Client: The target is a plasmid maintenance system killer protein from Gammaproteobacteria. Where does my antibody Fv sit on it?

Consultant: On a helical surface and neighbouring loops, including the N-terminus. Every structure and effect here comes from computational prediction, without experimental confirmation.

Client: The target sequence is: MSYEFDDSDQRTRFDKSKHVSVSPSSMRKYHDWRRLIVDQNYSPKDAASAVGDSHYEQLKGKKFETYPIYSIRLNQTDRVTFIYPSSNSIKIINIGGHY

My starting Fv, numbered sequentially along each chain, is: VH: EVQLQESGPGLVKPSETLSLTCTVSGFSVSSHRVSWVRQPPGKGLEWLGVMKSNGRTDYNSVFKSRLTISKDNSKNQVSLKLSSVTAADTAVYYCARGGGPGATLDYWGQGTLVTVSS VL: DIVLTQSPDSLAVSLGERATINCRASESVSLVAVPLLHWFQQKPGQPPKLLIYRASIRASGIPDRFSGSGSRTDFTLTISSLQAEDVAVYYCHQNLDKPYTFGGGTKVEIK

Backbone model:
Amino acid sequence: MSYEFDDSDQRTRFDKSKHVSVSPSSMRKYHDWRRLIVDQNYSPKDAASAVGDSHYEQLKGKKFETYPIYSIRLNQTDRVTFIYPSSNSIKIINIGGHY
Amino acid sequence: EVQLQESGPGLVKPSETLSLTCTVSGFSVSSHRVSWVRQPPGKGLEWLGVMKSNGRTDYNSVFKSRLTISKDNSKNQVSLKLSSVTAADTAVYYCARGGGPGATLDYWGQGTLVTVSS
Amino acid sequence: DIVLTQSPDSLAVSLGERATINCRASESVSLVAVPLLHWFQQKPGQPPKLLIYRASIRASGIPDRFSGSGSRTDFTLTISSLQAEDVAVYYCHQNLDKPYTFGGGTKVEIK
């Protein structure tokens, strides 16, 4: 089963909360994670495991447009946050910083 | 049980359009990818393109100007059209399912030979 | 395009002996630590059959005499004890970068 990946909605990034200078290595980790999902049929959780110690988690009590918010870590300080609008789709909310 | 079956004319005249249909069962084309791969007689395998679950396609750039892959979710079918064919397009044409995470073409149709001849 | 070069082009092996097939990629076929290099078996008159995916994982129903190894650009398919039903052409395949490509094939025969 394939996931539909949506990172086209730039307005859904958390109110322009400042990206804390996302390093090139963190951006490579994000893109590797994305490619595993989009091109290789990994679930977001399994892709997080494959790119390394990413600590896939649901953020307790946090929602975006009624959907639970999930995150993975790019490094000690930066995360990707996202939601599941449907059983086979993922929408990116923010890249970089802590939530 | 997962099955794929190719169908279409076995003989196509030069300059015409090759048209094939892949009918699948045991999975939905709305949830899984289907690729087209061909094999000229006595030769190796050549990837043509993929129909993704969301309806987007990726094509091998060698064929992109002549190649269209489409699907019909209600009929559980993926179709291939290759225009302006020549004798070089004579091959067995396969459809194959994209596999699970990090896997690849895990189920294949039996293939159908298409001969391009005057 | 990522070119996959298989060696040898053909291989004759006695029943019960080891067959070794190599595949070299023109550039790395790994996404992070995930090798996107796969092996297919094709018997005469049949479609290809997935044997090994991600370099080393046997597909469902594949006997344990088939094993794969390798990383980055150099990969090996091993048949530890060749059987008569293993006579086939073997292809490596990468699905890291489009267009996805296959090796030229290695024909395995009984000596």

Do heavy-chain p.Arg33Ser and p.Pro101Ser with light-chain p.Arg54Tyr weaken binding?

Consultant: Yes, in the prediction. Heavy-chain position 33 loses its hydrogen bond to the target's Val38 backbone, and Ser101 only grazes the target. Light-chain Tyr54 packs against target Tyr42, where arginine hydrogen-bonded. Either lost bond could matter.

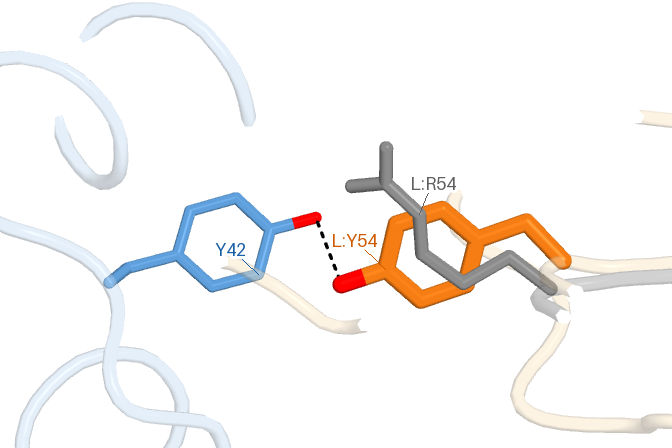
Light-chain p.Arg54Tyr beside target Tyr42, with the old side chain gray, the new orange and target residues blue. The close-ups each come from a single predicted structure, whose polar contacts are dashed; only those that persist from model to model count as bonds in the text.

Client: Would it bind better or worse after heavy-chain p.Ser31His and p.Arg33Gly with light-chain p.Arg54Tyr?

Consultant: Far worse, the model suggests, with no reliable placement. The same two arginines go, along with heavy-chain Ser31, which touched target Met1 and Ser2.

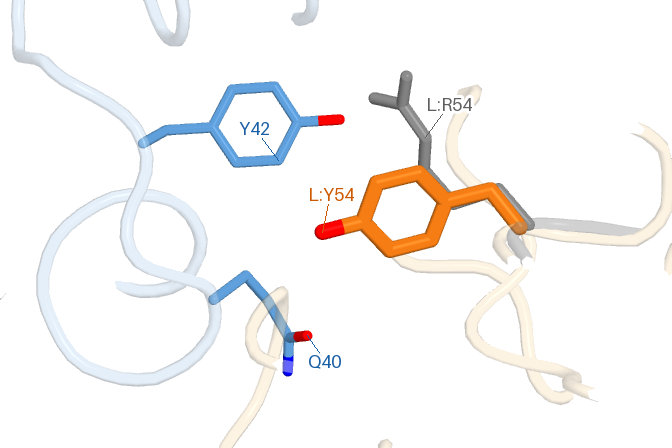
Light-chain p.Arg54Tyr, overlaid on the earlier pose, near target Gln40 and Tyr42.

Client: Do heavy-chain p.Ser53Pro and p.Gly100Ala make a better binder?

Consultant: No, it's predicted to be no different. Pro53 rests against target Ser2, which serine only brushed, while Ala100 loses a marginal contact with target Asn41.

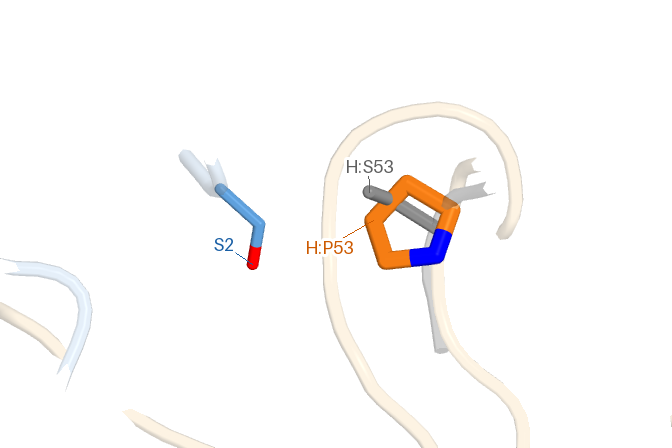
Heavy-chain p.Ser53Pro beside target Ser2.

Client: Tell me whether heavy-chain p.Arg33Tyr and p.Gly102Leu with light-chain p.Leu31Gln bind better or worse than the current lead.

Consultant: Much worse, as modelled, and no dependable pose emerges. Light-chain Leu31 lay against target Asp32, Arg35 and Leu36. Polar glutamine may suit that helical face poorly, though either heavy-chain mutation could contribute.

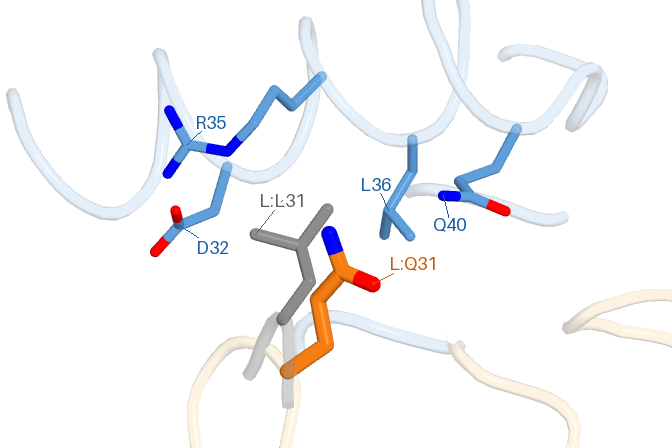
Light-chain p.Leu31Gln near target Asp32, Arg35, Leu36 and Gln40.

Client: Are heavy-chain p.Ser31Met and p.Gly99Leu with light-chain p.Leu31His harmful or helpful?

Consultant: Very harmful, by prediction, leaving the pose uncertain. Light-chain Leu31 again turns polar. Heavy-chain Gly99 bonded to target Asn41 through its backbone, and leucine might restrict that loop.

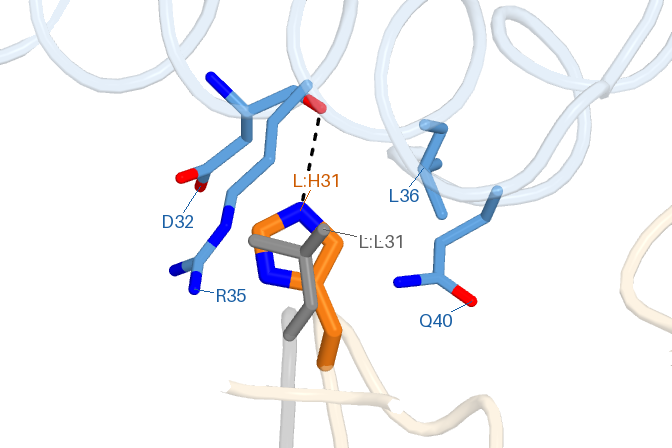
Light-chain p.Leu31His near target Asp32, Arg35, Leu36 and Gln40.

Client: Is the mutant with light-chain p.Leu31Val, p.Asn95Thr and p.Asp97Ser a weaker or stronger partner?

Consultant: Weaker, it appears from the model. Thr95 keeps the backbone bond to target Gln40, but target Arg35 loses packing from position 31, the salt bridge from Asp97 and the backbone bond from light-chain Leu96. Releasing Arg35 probably explains the drop.

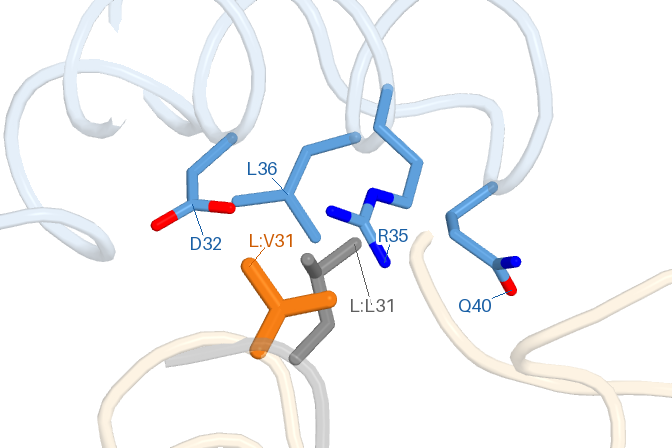
Light-chain p.Leu31Val near target Asp32, Arg35, Leu36 and Gln40.

Client: Do heavy-chain p.Gly99Arg and p.Gly102Tyr with light-chain p.Leu31Ile weaken binding?

Consultant: Yes, the predicted loss is large. Yet Arg99 adds hydrogen bonds to the target's Ile37 and Val38 backbone, Ile31 keeps leucine's contacts, and Tyr102 loses only a faint touch on target Gln40. The contacts don't explain it.

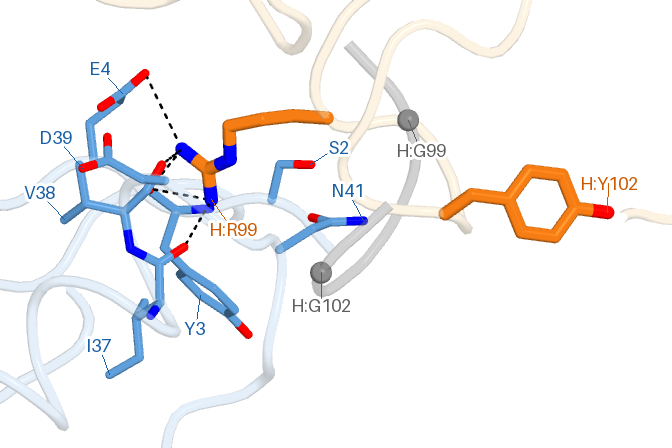
Heavy-chain p.Gly99Arg and p.Gly102Tyr, with the old binder overlaid on the new pose, near target Ser2, Ile37, Val38 and Asn41.

Client: Would it bind better or worse after heavy-chain p.Arg33Lys and light-chain p.Leu31Ser?

Consultant: Far worse, computationally, with no trustworthy pose. Lysine keeps arginine's charge but lacks its broad hydrogen-bonding tip, and serine offers target Leu36 little nonpolar surface. Either could be responsible.

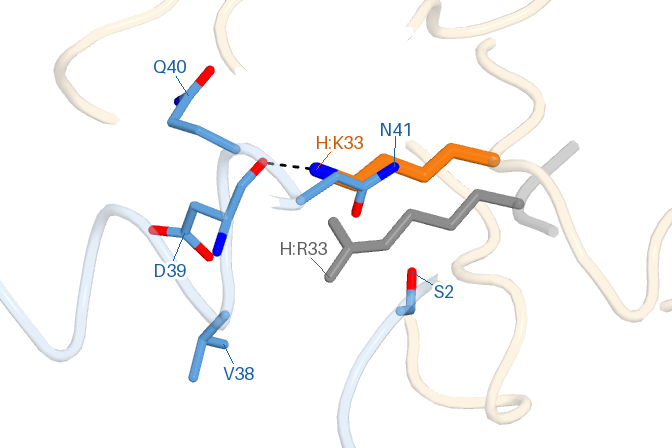
Heavy-chain p.Arg33Lys near target Val38, Asp39 and Asn41.

Client: Do heavy-chain p.Ser31Gly and light-chain p.Val32Ala make a better binder?

Consultant: Yes, by prediction, so this mutant becomes the current lead. Gly31 gives up the backbone bond to target Ser2 and only skims the N-terminus. Ala32 keeps target Val51 but leaves target Asp32. These losses don't account for the gain, though smaller side chains might let the antibody settle more comfortably.

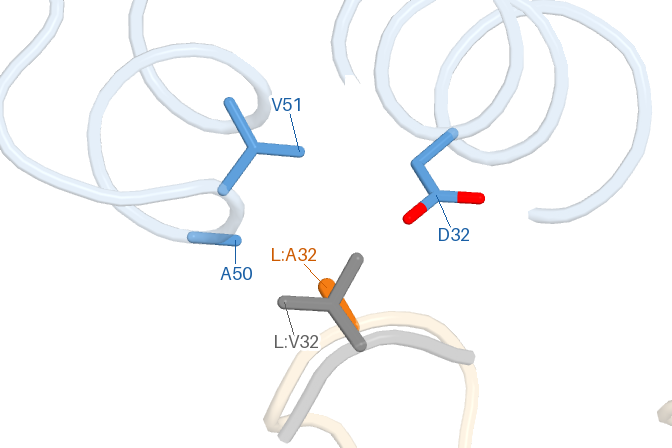
Light-chain p.Val32Ala near target Asp32, Ala50 and Val51.

Client: Tell me whether heavy-chain p.Asn54Val and p.Pro101Ala leave binding better or worse than the current lead.

Consultant: Neither; predicted binding is about equal. Val54 still touches target Glu4 but loses asparagine's hydrogen bonds. Ala101 exchanges packing on target Tyr42 for a backbone bond to Asn41, perhaps compensating.

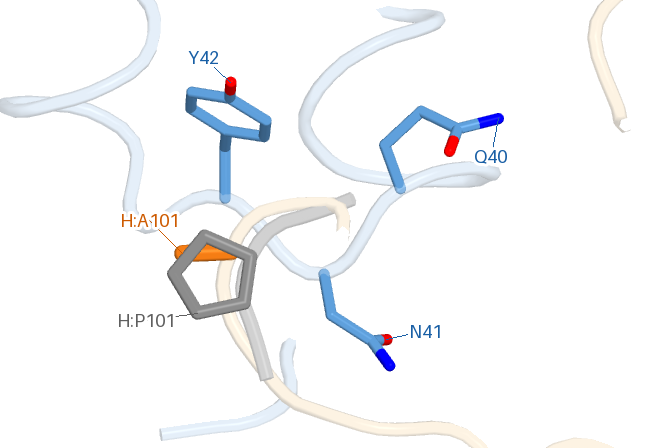
Heavy-chain p.Pro101Ala near target Gln40, Asn41 and Tyr42.

Client: Are heavy-chain p.Arg33Trp and p.Ala103Val with light-chain p.Leu96Tyr harmful or helpful?

Consultant: Helpful, the model indicates, and all three join the current lead. Trp33 replaces arginine's hydrogen bonds with packing across target Ser2, Asp39 and Asn41. Heavy-chain Lys52 takes over the bond to target Val38 and pairs with Asp39. Tyr96 keeps the backbone bond to target Arg35 and adds packing, although light-chain Asp97 loses its salt bridge. Val103 makes no steady contact. The broad rings plausibly help, but neither is tested alone.

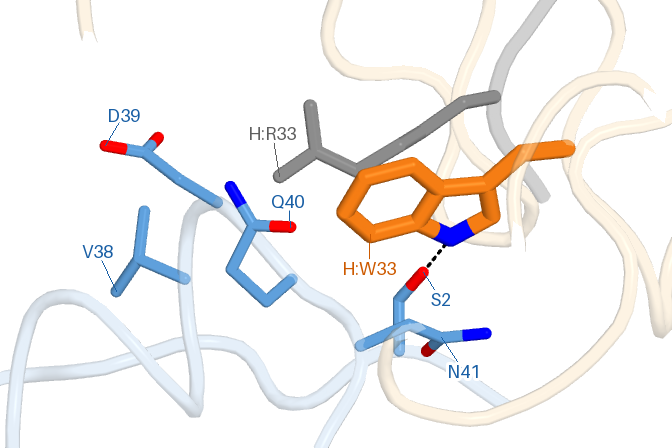
Heavy-chain p.Arg33Trp near target Ser2, Val38, Asp39 and Asn41.

Client: Is the mutant with heavy-chain p.Arg56Phe and light-chain p.Ala32Gln and p.Tyr96His a weaker or stronger partner?

Consultant: Much weaker, it's predicted, without a credible pose. Phenylalanine cannot replace Arg56's salt bridge to target Glu4, glutamine may crowd target Val51, and histidine offers target Arg35 a smaller ring.

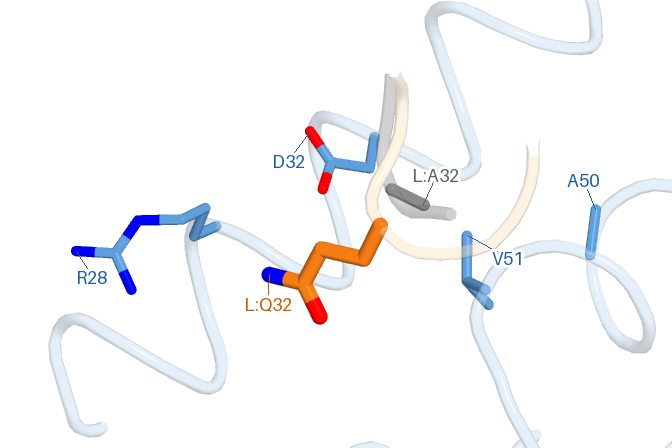
Light-chain p.Ala32Gln, overlaid on the earlier pose, near target Asp32, Ala50 and Val51.

Client: Do heavy-chain p.Trp33Lys with light-chain p.Leu36His and p.Asn95Leu weaken binding?

Consultant: Yes, sharply, in the model. Lys33 hydrogen-bonds to target Val38, Asp39 and Asn41, but heavy-chain Lys52 and Ser53 lose their bonds. At target Gln40, His36 gains a hydrogen bond while Leu95 drops one. The new bonds seem a poor substitute for the arrangement around tryptophan.

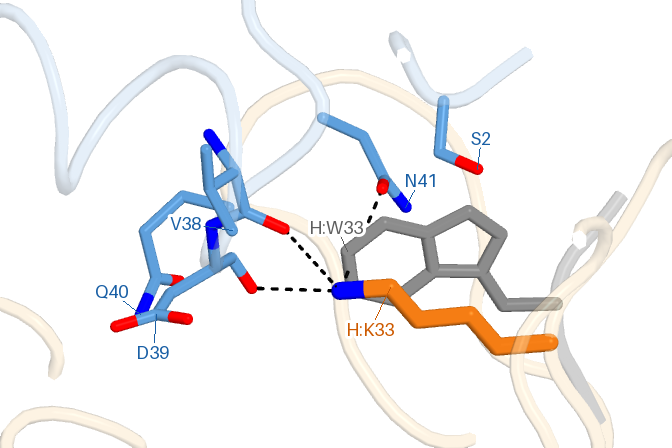
Heavy-chain p.Trp33Lys near target Ser2, Val38, Asp39 and Asn41.

Client: Would it bind better or worse after heavy-chain p.Asn54Leu with light-chain p.Leu31Ile and p.Lys98Arg?

Consultant: Neither; it's expected to be similar. Ile31 preserves the helix contacts and Arg98 the salt bridge to target Asp39, so both look like workable substitutes. Leu54 spreads from target Ser2 onto Tyr3, Glu4 and Asn88, while heavy-chain Trp33 and Ser53 lose contacts with Ser2.

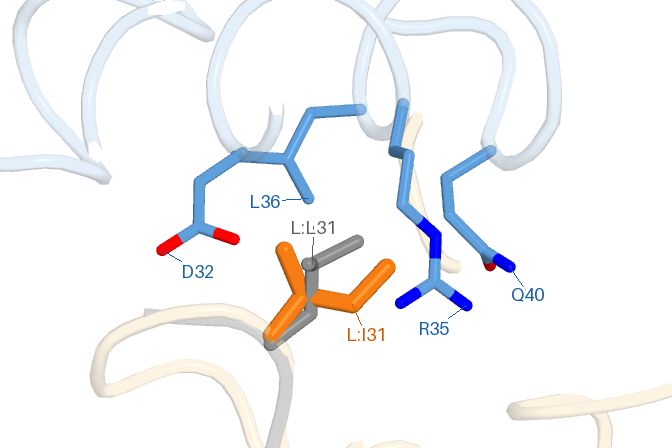
Light-chain p.Leu31Ile near target Asp32, Arg35, Leu36 and Gln40.

Client: Do light-chain p.Leu31Asp, p.Arg54Gln and p.Tyr96Phe make a better binder?

Consultant: No, a far worse one by prediction, with no convincing placement. Asp31 would put negative charge beside target Asp32 and Leu36, a likely mismatch. Arg54's bond to target Tyr42 is also at risk, and position 96 loses its hydroxyl.

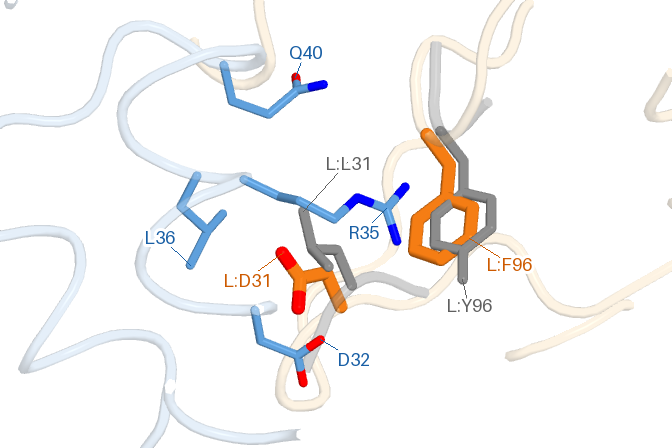
Light-chain p.Leu31Asp and p.Tyr96Phe, overlaid on the earlier pose, near target Asp32, Arg35 and Leu36.

Client: Tell me whether heavy-chain p.Ser53Phe and p.Gly100Ser with light-chain p.Leu36Ile bind better or worse than the current lead.

Consultant: Neither; modelled binding is about level. Phe53 trades hydrogen bonds to target Ser2 for packing on Ser2 and Tyr3, perhaps offsetting heavy-chain Lys52's lost bonds. Ser100 stays peripheral, and Ile36 still meets target Gln40.

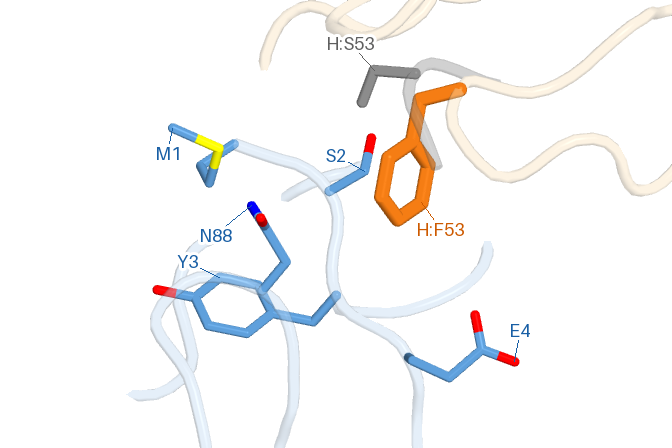
Heavy-chain p.Ser53Phe near target Ser2, Tyr3 and Glu4.

Client: Which design is best overall?

Consultant: The one with heavy-chain p.Ser31Gly, p.Arg33Trp and p.Ala103Val and light-chain p.Val32Ala and p.Leu96Tyr. It has a confidently modelled interface and is predicted to bind far better than the start.

Its sequence is: VH: EVQLQESGPGLVKPSETLSLTCTVSGFSVSGHWVSWVRQPPGKGLEWLGVMKSNGRTDYNSVFKSRLTISKDNSKNQVSLKLSSVTAADTAVYYCARGGGPGVTLDYWGQGTLVTVSS VL: DIVLTQSPDSLAVSLGERATINCRASESVSLAAVPLLHWFQQKPGQPPKLLIYRASIRASGIPDRFSGSGSRTDFTLTISSLQAEDVAVYYCHQNYDKPYTFGGGTKVEIK

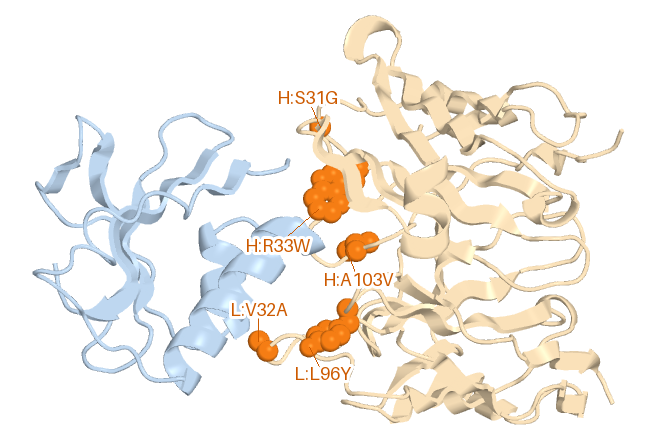
The whole final complex, with side chains that differ from the start shown as spheres.

Client: What does this target want from a binder?

Consultant: The predictions favor covering the target's Asp32, Arg35 and Leu36 with leucine or isoleucine at light-chain 31 and tyrosine at light-chain 96. They favor heavy-chain Trp33 across target Ser2, Asp39 and Asn41, with small residues at heavy-chain 31 and light-chain 32. Positive side chains at heavy-chain 52 and light-chain 98 meet target Asp39, and heavy-chain Arg56 meets Glu4. Light-chain Asn95 and Arg54 hydrogen-bond to target Gln40 and Tyr42. Heavy-chain 53 and 54 look permissive.

They disfavor polar residues at light-chain 31, bulk at heavy-chain 99 and 102, replacing light-chain Arg54, and serine, glycine, lysine or even tyrosine at heavy-chain 33. Every mutant combines several mutations, so these individual preferences remain inferences.